User: How does this 78-residue minibinder sit on its target, a bacterial DUF1330 domain-containing protein?

Target: MVSFSPAAFEAFLAEDDDSAVVMLNLLRFAPDGGRERYLEYLQMAKPILARFGAKILFGGDGLPVLTTGQAQGWDAAVLVQYPRRAAFKSMVDDPEYQIAFKVGEAAIADIVLQPLRHIEGGV

Starting design: MSEIERLKNEAVELIKKYEDYEPFYKVLKKIDVNDPRFLLFVEMLYIEVREKKERSEDERKIDEIAKRLVELVRKRNA

A model of the two together, with the target as the first chain:
Amino acid sequence: MVSFSPAAFEAFLAEDDDSAVVMLNLLRFAPDGGRERYLEYLQMAKPILARFGAKILFGGDGLPVLTTGQAQGWDAAVLVQYPRRAAFKSMVDDPEYQIAFKVGEAAIADIVLQPLRHIEGGV
Amino acid sequence: MSEIERLKNEAVELIKKYEDYEPFYKVLKKIDVNDPRFLLFVEMLYIEVREKKERSEDERKIDEIAKRLVELVRKRNA
Repeated sequence: MVSFSPAAFEAFLAEDDDSAVVMLNLLRFAPDGGRERYLEYLQMAKPILARFGAKILFGGDGLPVLTTGQAQGWDAAVLVQYPRRAAFKSMVDDPEYQIAFKVGEAAIADIVLQPLRHIEGGV
Repeated sequence: MSEIERLKNEAVELIKKYEDYEPFYKVLKKIDVNDPRFLLFVEMLYIEVREKKERSEDERKIDEIAKRLVELVRKRNA
């Protein structure tokens, strides 16, 4: 199980410049119903995301990985935009989100949570 | 006071002393039992308690109360 790096999270928040940030989520689902539990999490999380001004920009199911060298690909990818880094922290601290996260945590075998700086018009 | 409200209040009193249930305490102490999200929060509490390998006497009571709340709220919403 991958967990937050407290030092990385602190640095991420300290560098908040009041601009939007996109969180890339790469997901592998737990066996025995992980995908279904993740969908339950999303139903709980969507209105919470909206309260903090977040938007789901993209969600997609993983197709078979095309490159070599990986034991397996990812089951899903989700991009979520937050209006500022502080909004993400406020959401994480919200007790309704903390309940939803317990469902999401049980649904996930592996995750990458990668903050991305939003670049207008692409890279 | 309705049976649903009484059971919710009992659950809130039992969970407030356990750090494991702190988010549930914060949500359930304030929520109107008629809020459309209430069923989901009680269902999640029930799952949380049942997934514990070893449960205290209080947690066995929370399990019973959460199960009953889910039953009552589902019947009300049907």

Expert: All structures and binding effects here are computed, not measured. On the binder's second helix, Pro23, Phe24, Lys26 and Val27 cover the target helix between Pro95 and Lys102. On its third, Leu40, Phe41 and Met44 meet a nonpolar patch of target Met44, Ile99 and Val103. Binder Arg37 and Glu48 form salt bridges with target Glu96 and Lys102, respectively.

User: Binder Phe41 touches target Met44, Glu96 and Ile99, binder Met44 touches target Ile99 and Val103, and binder Glu51 has no lasting contact. Can I order F41L, M44L and E51Q together without losing binding?

Expert: No, binding is predicted to drop. The variant has no reliable placement. The leucines may fit the patch poorly, but no mutation can be singled out.

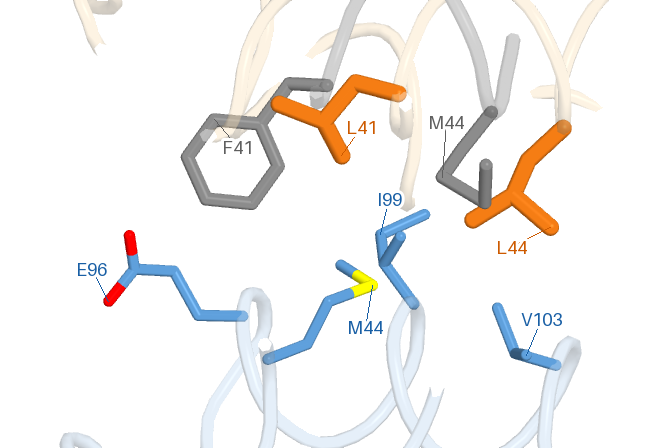
M44L and F41L, with old side chains gray, new ones orange, and target Met44, Glu96, Ile99 and Val103 blue. Throughout, dashed lines are the polar contacts of just the one model drawn; only those that persist from model to model count as bonds in the text.

User: Binder Asp20 grazes target Lys102 from a loop, binder Arg37 pairs with target Glu96, and binder Leu40 meets target Met44. Hypothetically, would D20N, R37Y and L40I make binding worse or better?

Expert: Worse, by prediction, with no clear bound arrangement. Tyrosine cannot form arginine's salt bridge, which may contribute.

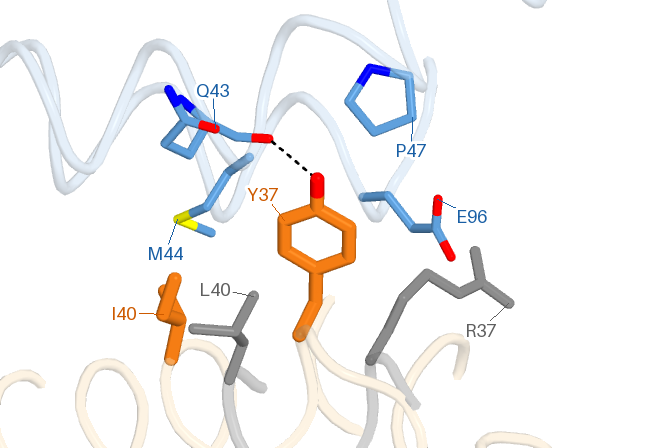
R37Y and L40I beside target Gln43, Met44, Pro47 and Glu96.

User: Glu43, on the binder's third helix, has no steady partner. Describe the consequence of E43K.

Expert: None, or close to it, as modelled. The lysine finds no partner either, so the starting design stays.

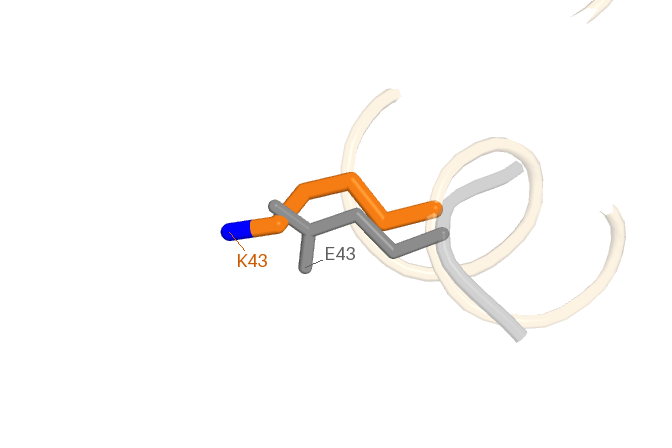
E43K, with no target residue close enough to draw.

User: Binder Met44 rests against target Ile99 and Val103. Does M44D give a stronger binder than the starting design?

Expert: No, it is predicted to be weaker, and its placement is uncertain. Burying a short, charged side chain against nonpolar residues is probably costly.

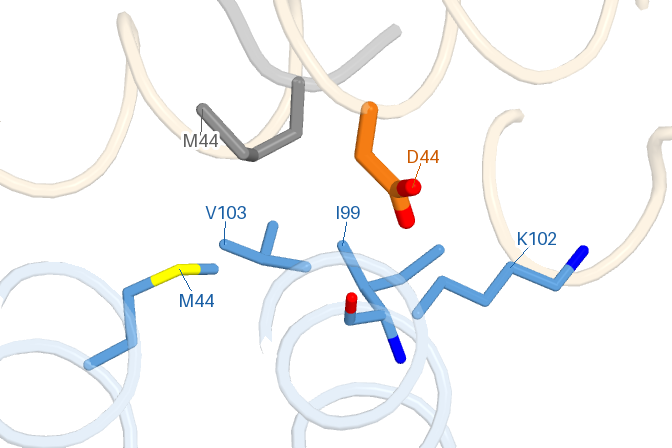
M44D near target Met44, Ile99, Lys102 and Val103.

User: Binder Pro23, Phe24 and Val27 surround target Ile99, with the proline and valine also touching target Pro95. Would a variant with P23E, F24I and V27H bind better or worse?

Expert: Worse than the start, in the prediction, with no dependable pose. Adding polar groups and removing a ring may jointly spoil this nonpolar face.

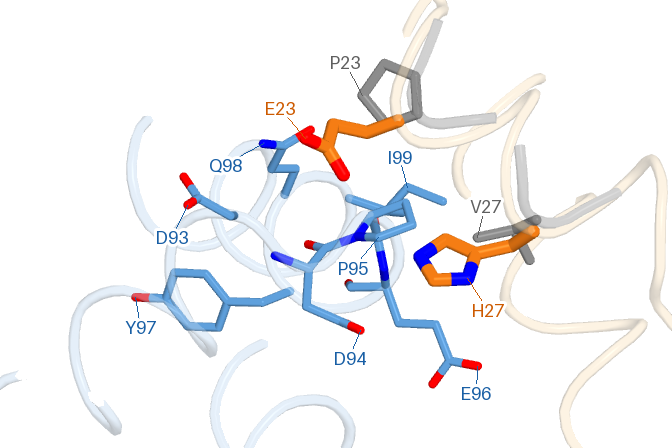
V27H and P23E overlaid on the earlier pose, along target Asp93 through Ile99.

User: Returning to binder Met44, against target Ile99 and Val103, can I order M44Q without losing binding?

Expert: Yes, predicted binding improves greatly. Binder Gln44 keeps both contacts, reaches target Lys102 and hydrogen bonds to target Arg37. The binder's own Arg37 gains contact with target Gln43 and Met44, including a hydrogen bond to the latter's backbone, while binder Phe24 leaves target Lys102. Glutamine probably suits this spot by combining methionine-like reach with a polar tip, without aspartate's charge. This becomes the best design so far.

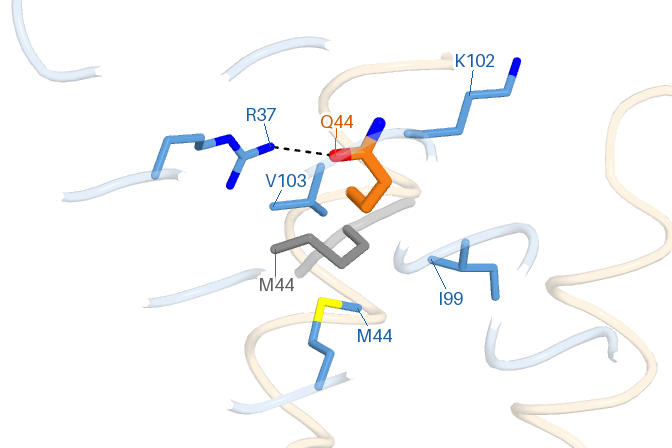
M44Q among target Arg37, Met44, Ile99, Lys102 and Val103.

User: Binder Pro23 touches target Pro95, Gln98 and Ile99, while the binder's first-helix Ile15 and loop Lys53 lack steady contacts. Would adding I15F, P23V and K53P make binding worse or better?

Expert: Better, as computed, and all three carry forward. Binder Val23 keeps proline's partners, and the other two still lack any. The contacts don't explain the gain, which might come from the binder's own fold.

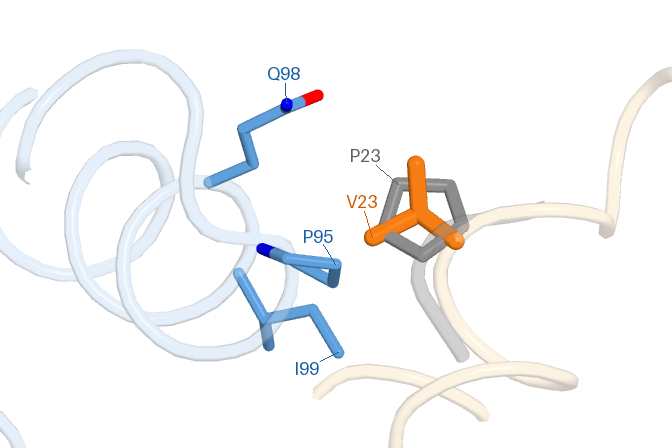
P23V beside target Pro95, Gln98 and Ile99.

User: Binder Val27 nestles among target Pro95, Glu96 and Ile99. What does V27L do to binding?

Expert: Decline, predicted to be large. No convincing pose emerges, perhaps because leucine is too long for the space.

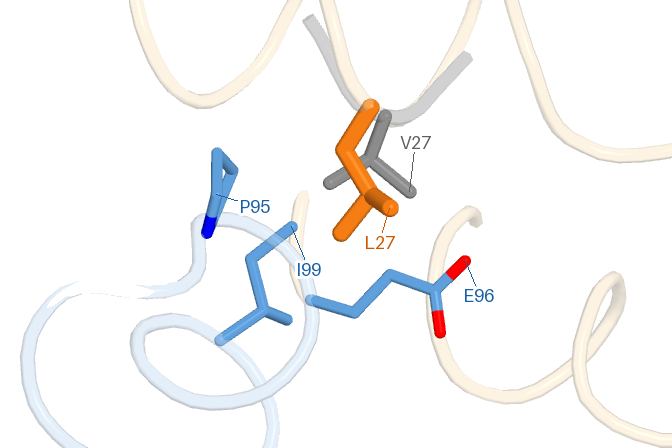
V27L overlaid on the earlier pose, with target Pro95, Glu96 and Ile99.

User: Binder Phe41 lies against target Met44, Glu96 and Ile99. Is the F41W variant stronger than the best design so far?

Expert: No, it is predicted to be far weaker. Tryptophan keeps those partners, but binder Lys26 and Val27 lose target Pro95, and binder Val23 trades target Gln98 for Glu96. The larger ring may lever the second helix out of place.

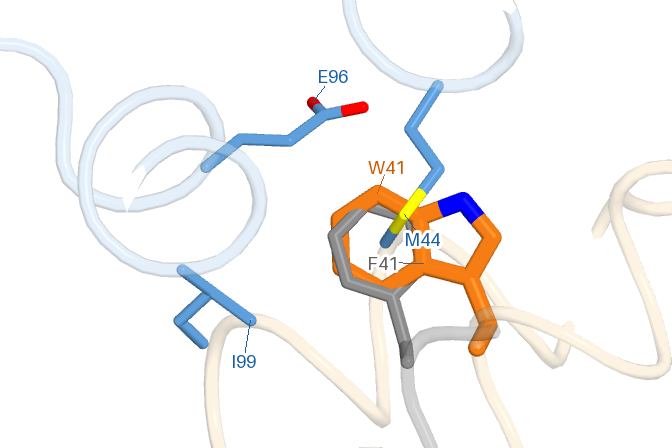
F41W against target Met44, Glu96 and Ile99.

User: Would V27H, replacing the binder valine that touches target Pro95, Glu96 and Ile99, bind better or worse?

Expert: Far worse than the best design so far, by prediction, with no reliable placement. Together with leucine, this suggests there is little room beyond valine.

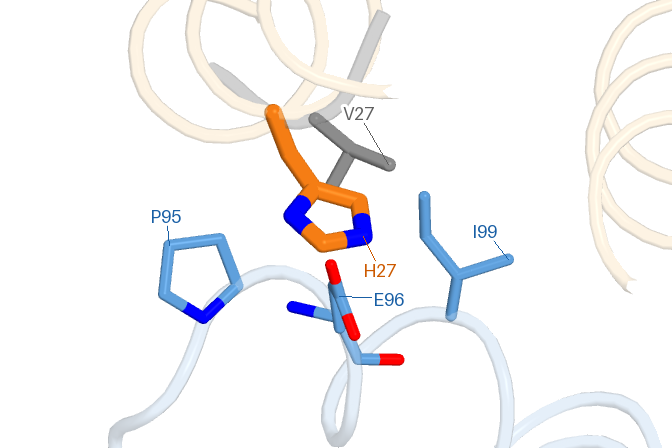
V27H overlaid on the earlier pose, with target Pro95, Glu96 and Ile99.

User: Binder Leu40 now contacts target Glu40, Gln43 and Met44. Can I order L40M without worrying about binding?

Expert: No, a steep drop is expected. Methionine keeps only target Met44. Binder Arg37 loses target Gln43 and the backbone hydrogen bond, and binder Gln44 loses target Val103. Leucine's branched shape may help seat its neighbors.

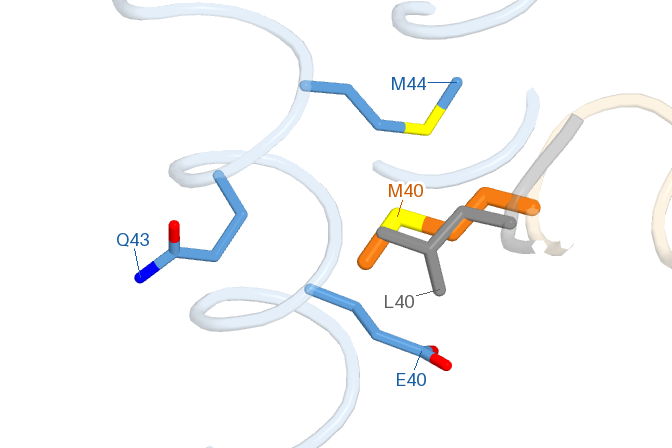
L40M beside target Glu40, Gln43 and Met44.

User: Binder Lys26 touches target Pro95, binder Gln44 meets target Ile99 and Val103, and binder Glu48 pairs with target Lys102. Hypothetically, would K26Q, Q44M and E48Y hurt or help?

Expert: They are predicted to hurt badly. The binder shifts, its Gln26 only grazes target Pro95, and its Tyr48 touches target Lys102 without a salt bridge. Binder Met44 and Ile47 gain nonpolar contacts, but binder Arg37 loses its hydrogen bond to the target backbone. The added packing apparently cannot offset the losses.

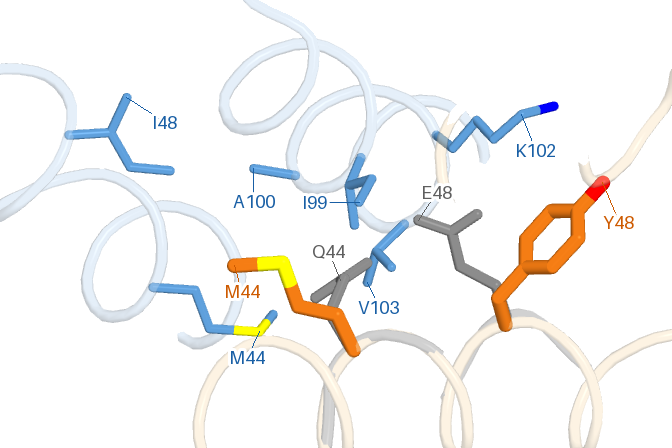
Q44M and E48Y, with the old binder overlaid on the new pose, near target Met44, Ile99, Lys102 and Val103.

User: F41R replaces the binder ring that meets target Met44, Glu96 and Ile99. What is the binding consequence?

Expert: Decline, a severe one as modelled, with no settled pose. Despite target Glu96 nearby, a charged group probably cannot replace the ring's nonpolar packing.

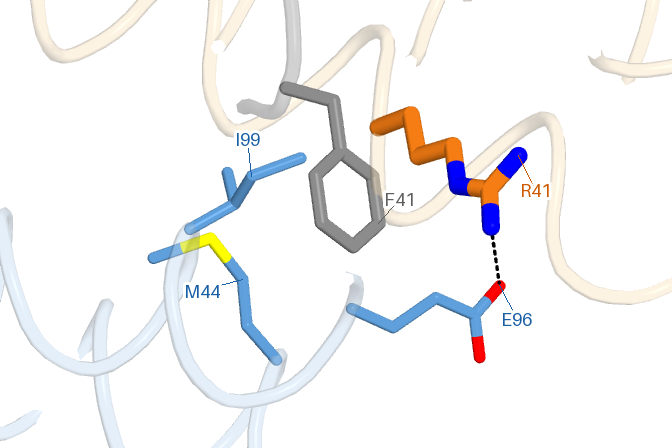
F41R near target Met44, Glu96 and Ile99.

User: Binder Glu43 now sits near target Glu40. Is E43K at this step stronger than the best design so far?

Expert: Yes, it is predicted to be stronger, and it carries forward. Binder Lys43 forms a salt bridge with target Glu40, turning repulsion into attraction. The same mutation made little difference earlier, so the intervening changes probably brought these positions together.

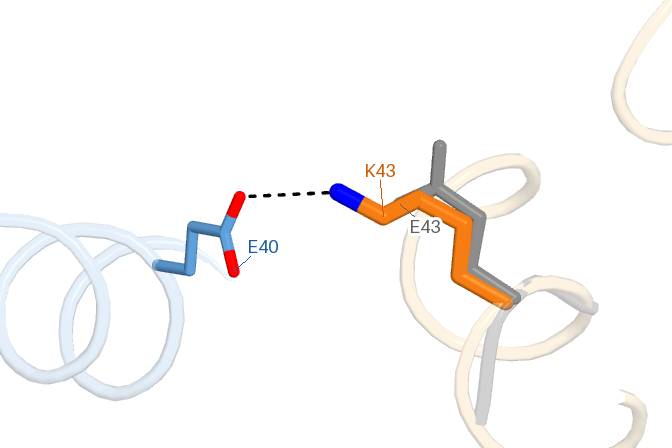
E43K beside target Glu40.

User: Binder Leu40 touches target Glu40, Gln43 and Met44, binder Phe41 touches target Met44, Glu96 and Ile99, and binder Glu48 pairs with target Lys102. Would L40I, F41L and E48Y together bind better or worse?

Expert: Far worse, as computed. In a shifted pose, binder Ile40 keeps only target Met44, binder Leu41 just brushes target Ile99, and binder Tyr48 meets target Lys102 without charge pairing. Thinner packing and the lost salt bridge may both matter.

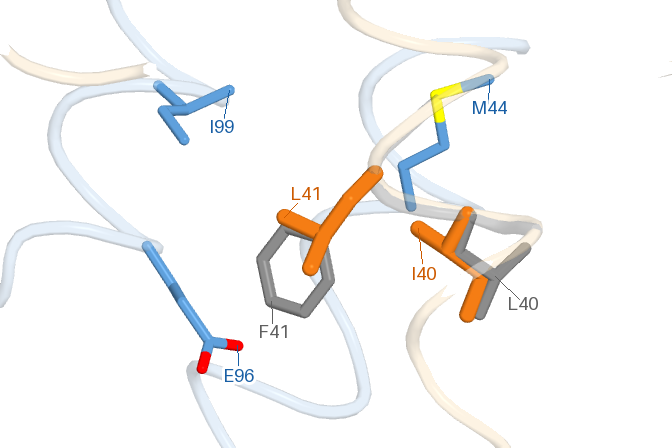
L40I and F41L, with the old binder overlaid on the new pose, near target Met44, Glu96 and Ile99.

User: Binder Phe41 and Gln44 cover the patch around target Ile99, while binder Glu48 holds target Lys102. Can I order F41Y, Q44D and E48D without losing binding?

Expert: No, predicted binding falls sharply, leaving no trustworthy pose. The mutations may bury a hydroxyl and a charge while shortening the reach to target Lys102, though their effects can't be separated.

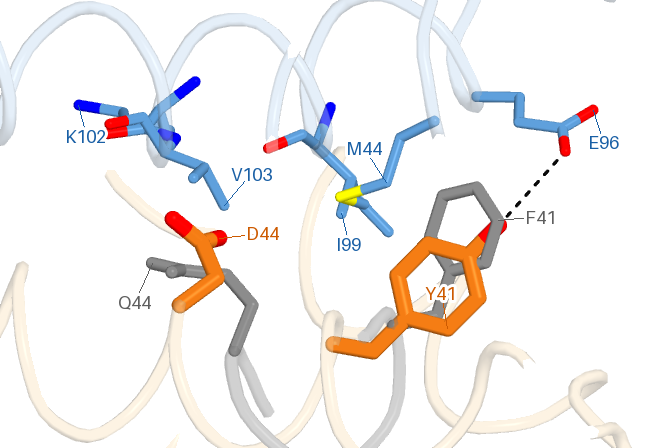
F41Y and Q44D near target Met44, Glu96, Ile99, Lys102 and Val103.

User: Binder Glu48 pairs with target Lys102. Hypothetically, would E48G alone make binding worse or better?

Expert: Much worse, by prediction, with the placement unresolved. Glycine cannot make the salt bridge and may also loosen the helix.

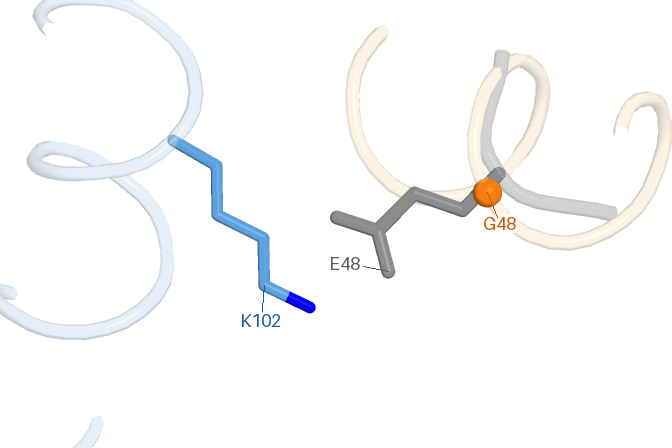
E48G overlaid on the earlier pose, with target Lys102.

User: Binder Lys26 touches target Pro95, binder Arg37 spans target Gln43, Met44, Pro47 and Glu96, and binder Phe41 meets target Met44, Glu96 and Ile99. Sum up K26T, R37L and F41Q.

Expert: Decline, predicted to be steep, with no credible bound arrangement. Losing arginine's polar bonds along with the ring probably undermines the center of the interface.

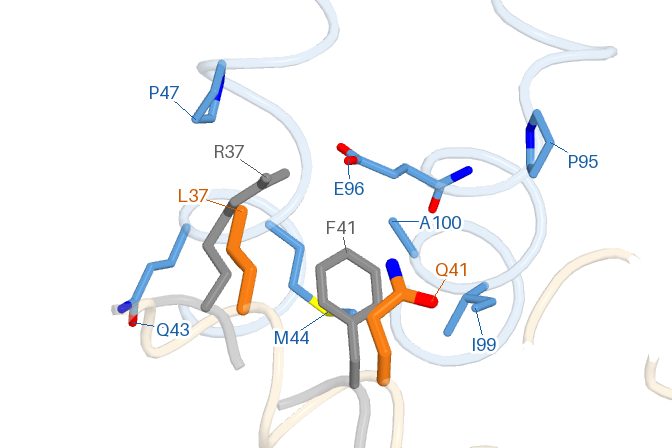
R37L and F41Q overlaid on the earlier pose, near target Gln43, Met44, Pro47, Glu96 and Ile99.

User: Which design is best overall, and what does this target want?

Expert: The best carries I15F, P23V, E43K, M44Q and K53P. It is predicted to bind far better than the start, with a confidently modelled interface.

Final design: MSEIERLKNEAVELFKKYEDYEVFYKVLKKIDVNDPRFLLFVKQLYIEVREKPERSEDERKIDEIAKRLVELVRKRNA

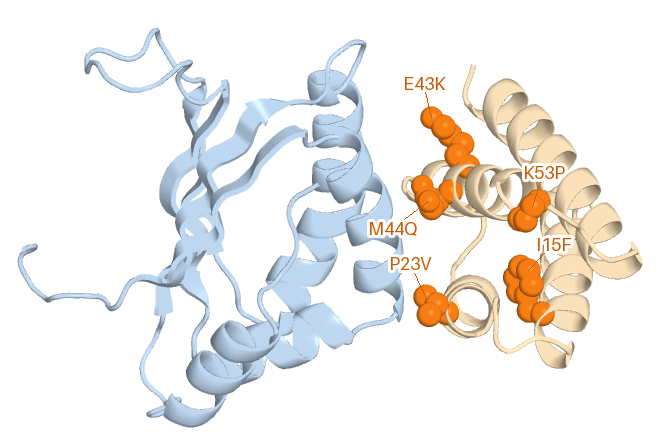
The final complex, with the target pale blue, the binder pale orange and side chains that differ from the start as orange spheres.

The predictions favor a closely fitted nonpolar center: binder Leu40 and Phe41 against target Met44, and binder Val23, Phe24, Val27 and Phe41 around target Ile99. At binder position 44, they prefer glutamine's long, neutral, polar side chain beside target Ile99 and Val103.

Around that center, they favor complementary charges, with binder Arg37, Lys43 and Glu48 facing target Glu96, Glu40 and Lys102, respectively. The arginine also hydrogen bonds to the target backbone.

On the binder, they argue against enlarging Val27, swapping Leu40 for methionine, making Phe41 bulkier or charged, putting aspartate at position 44, or giving up Glu48.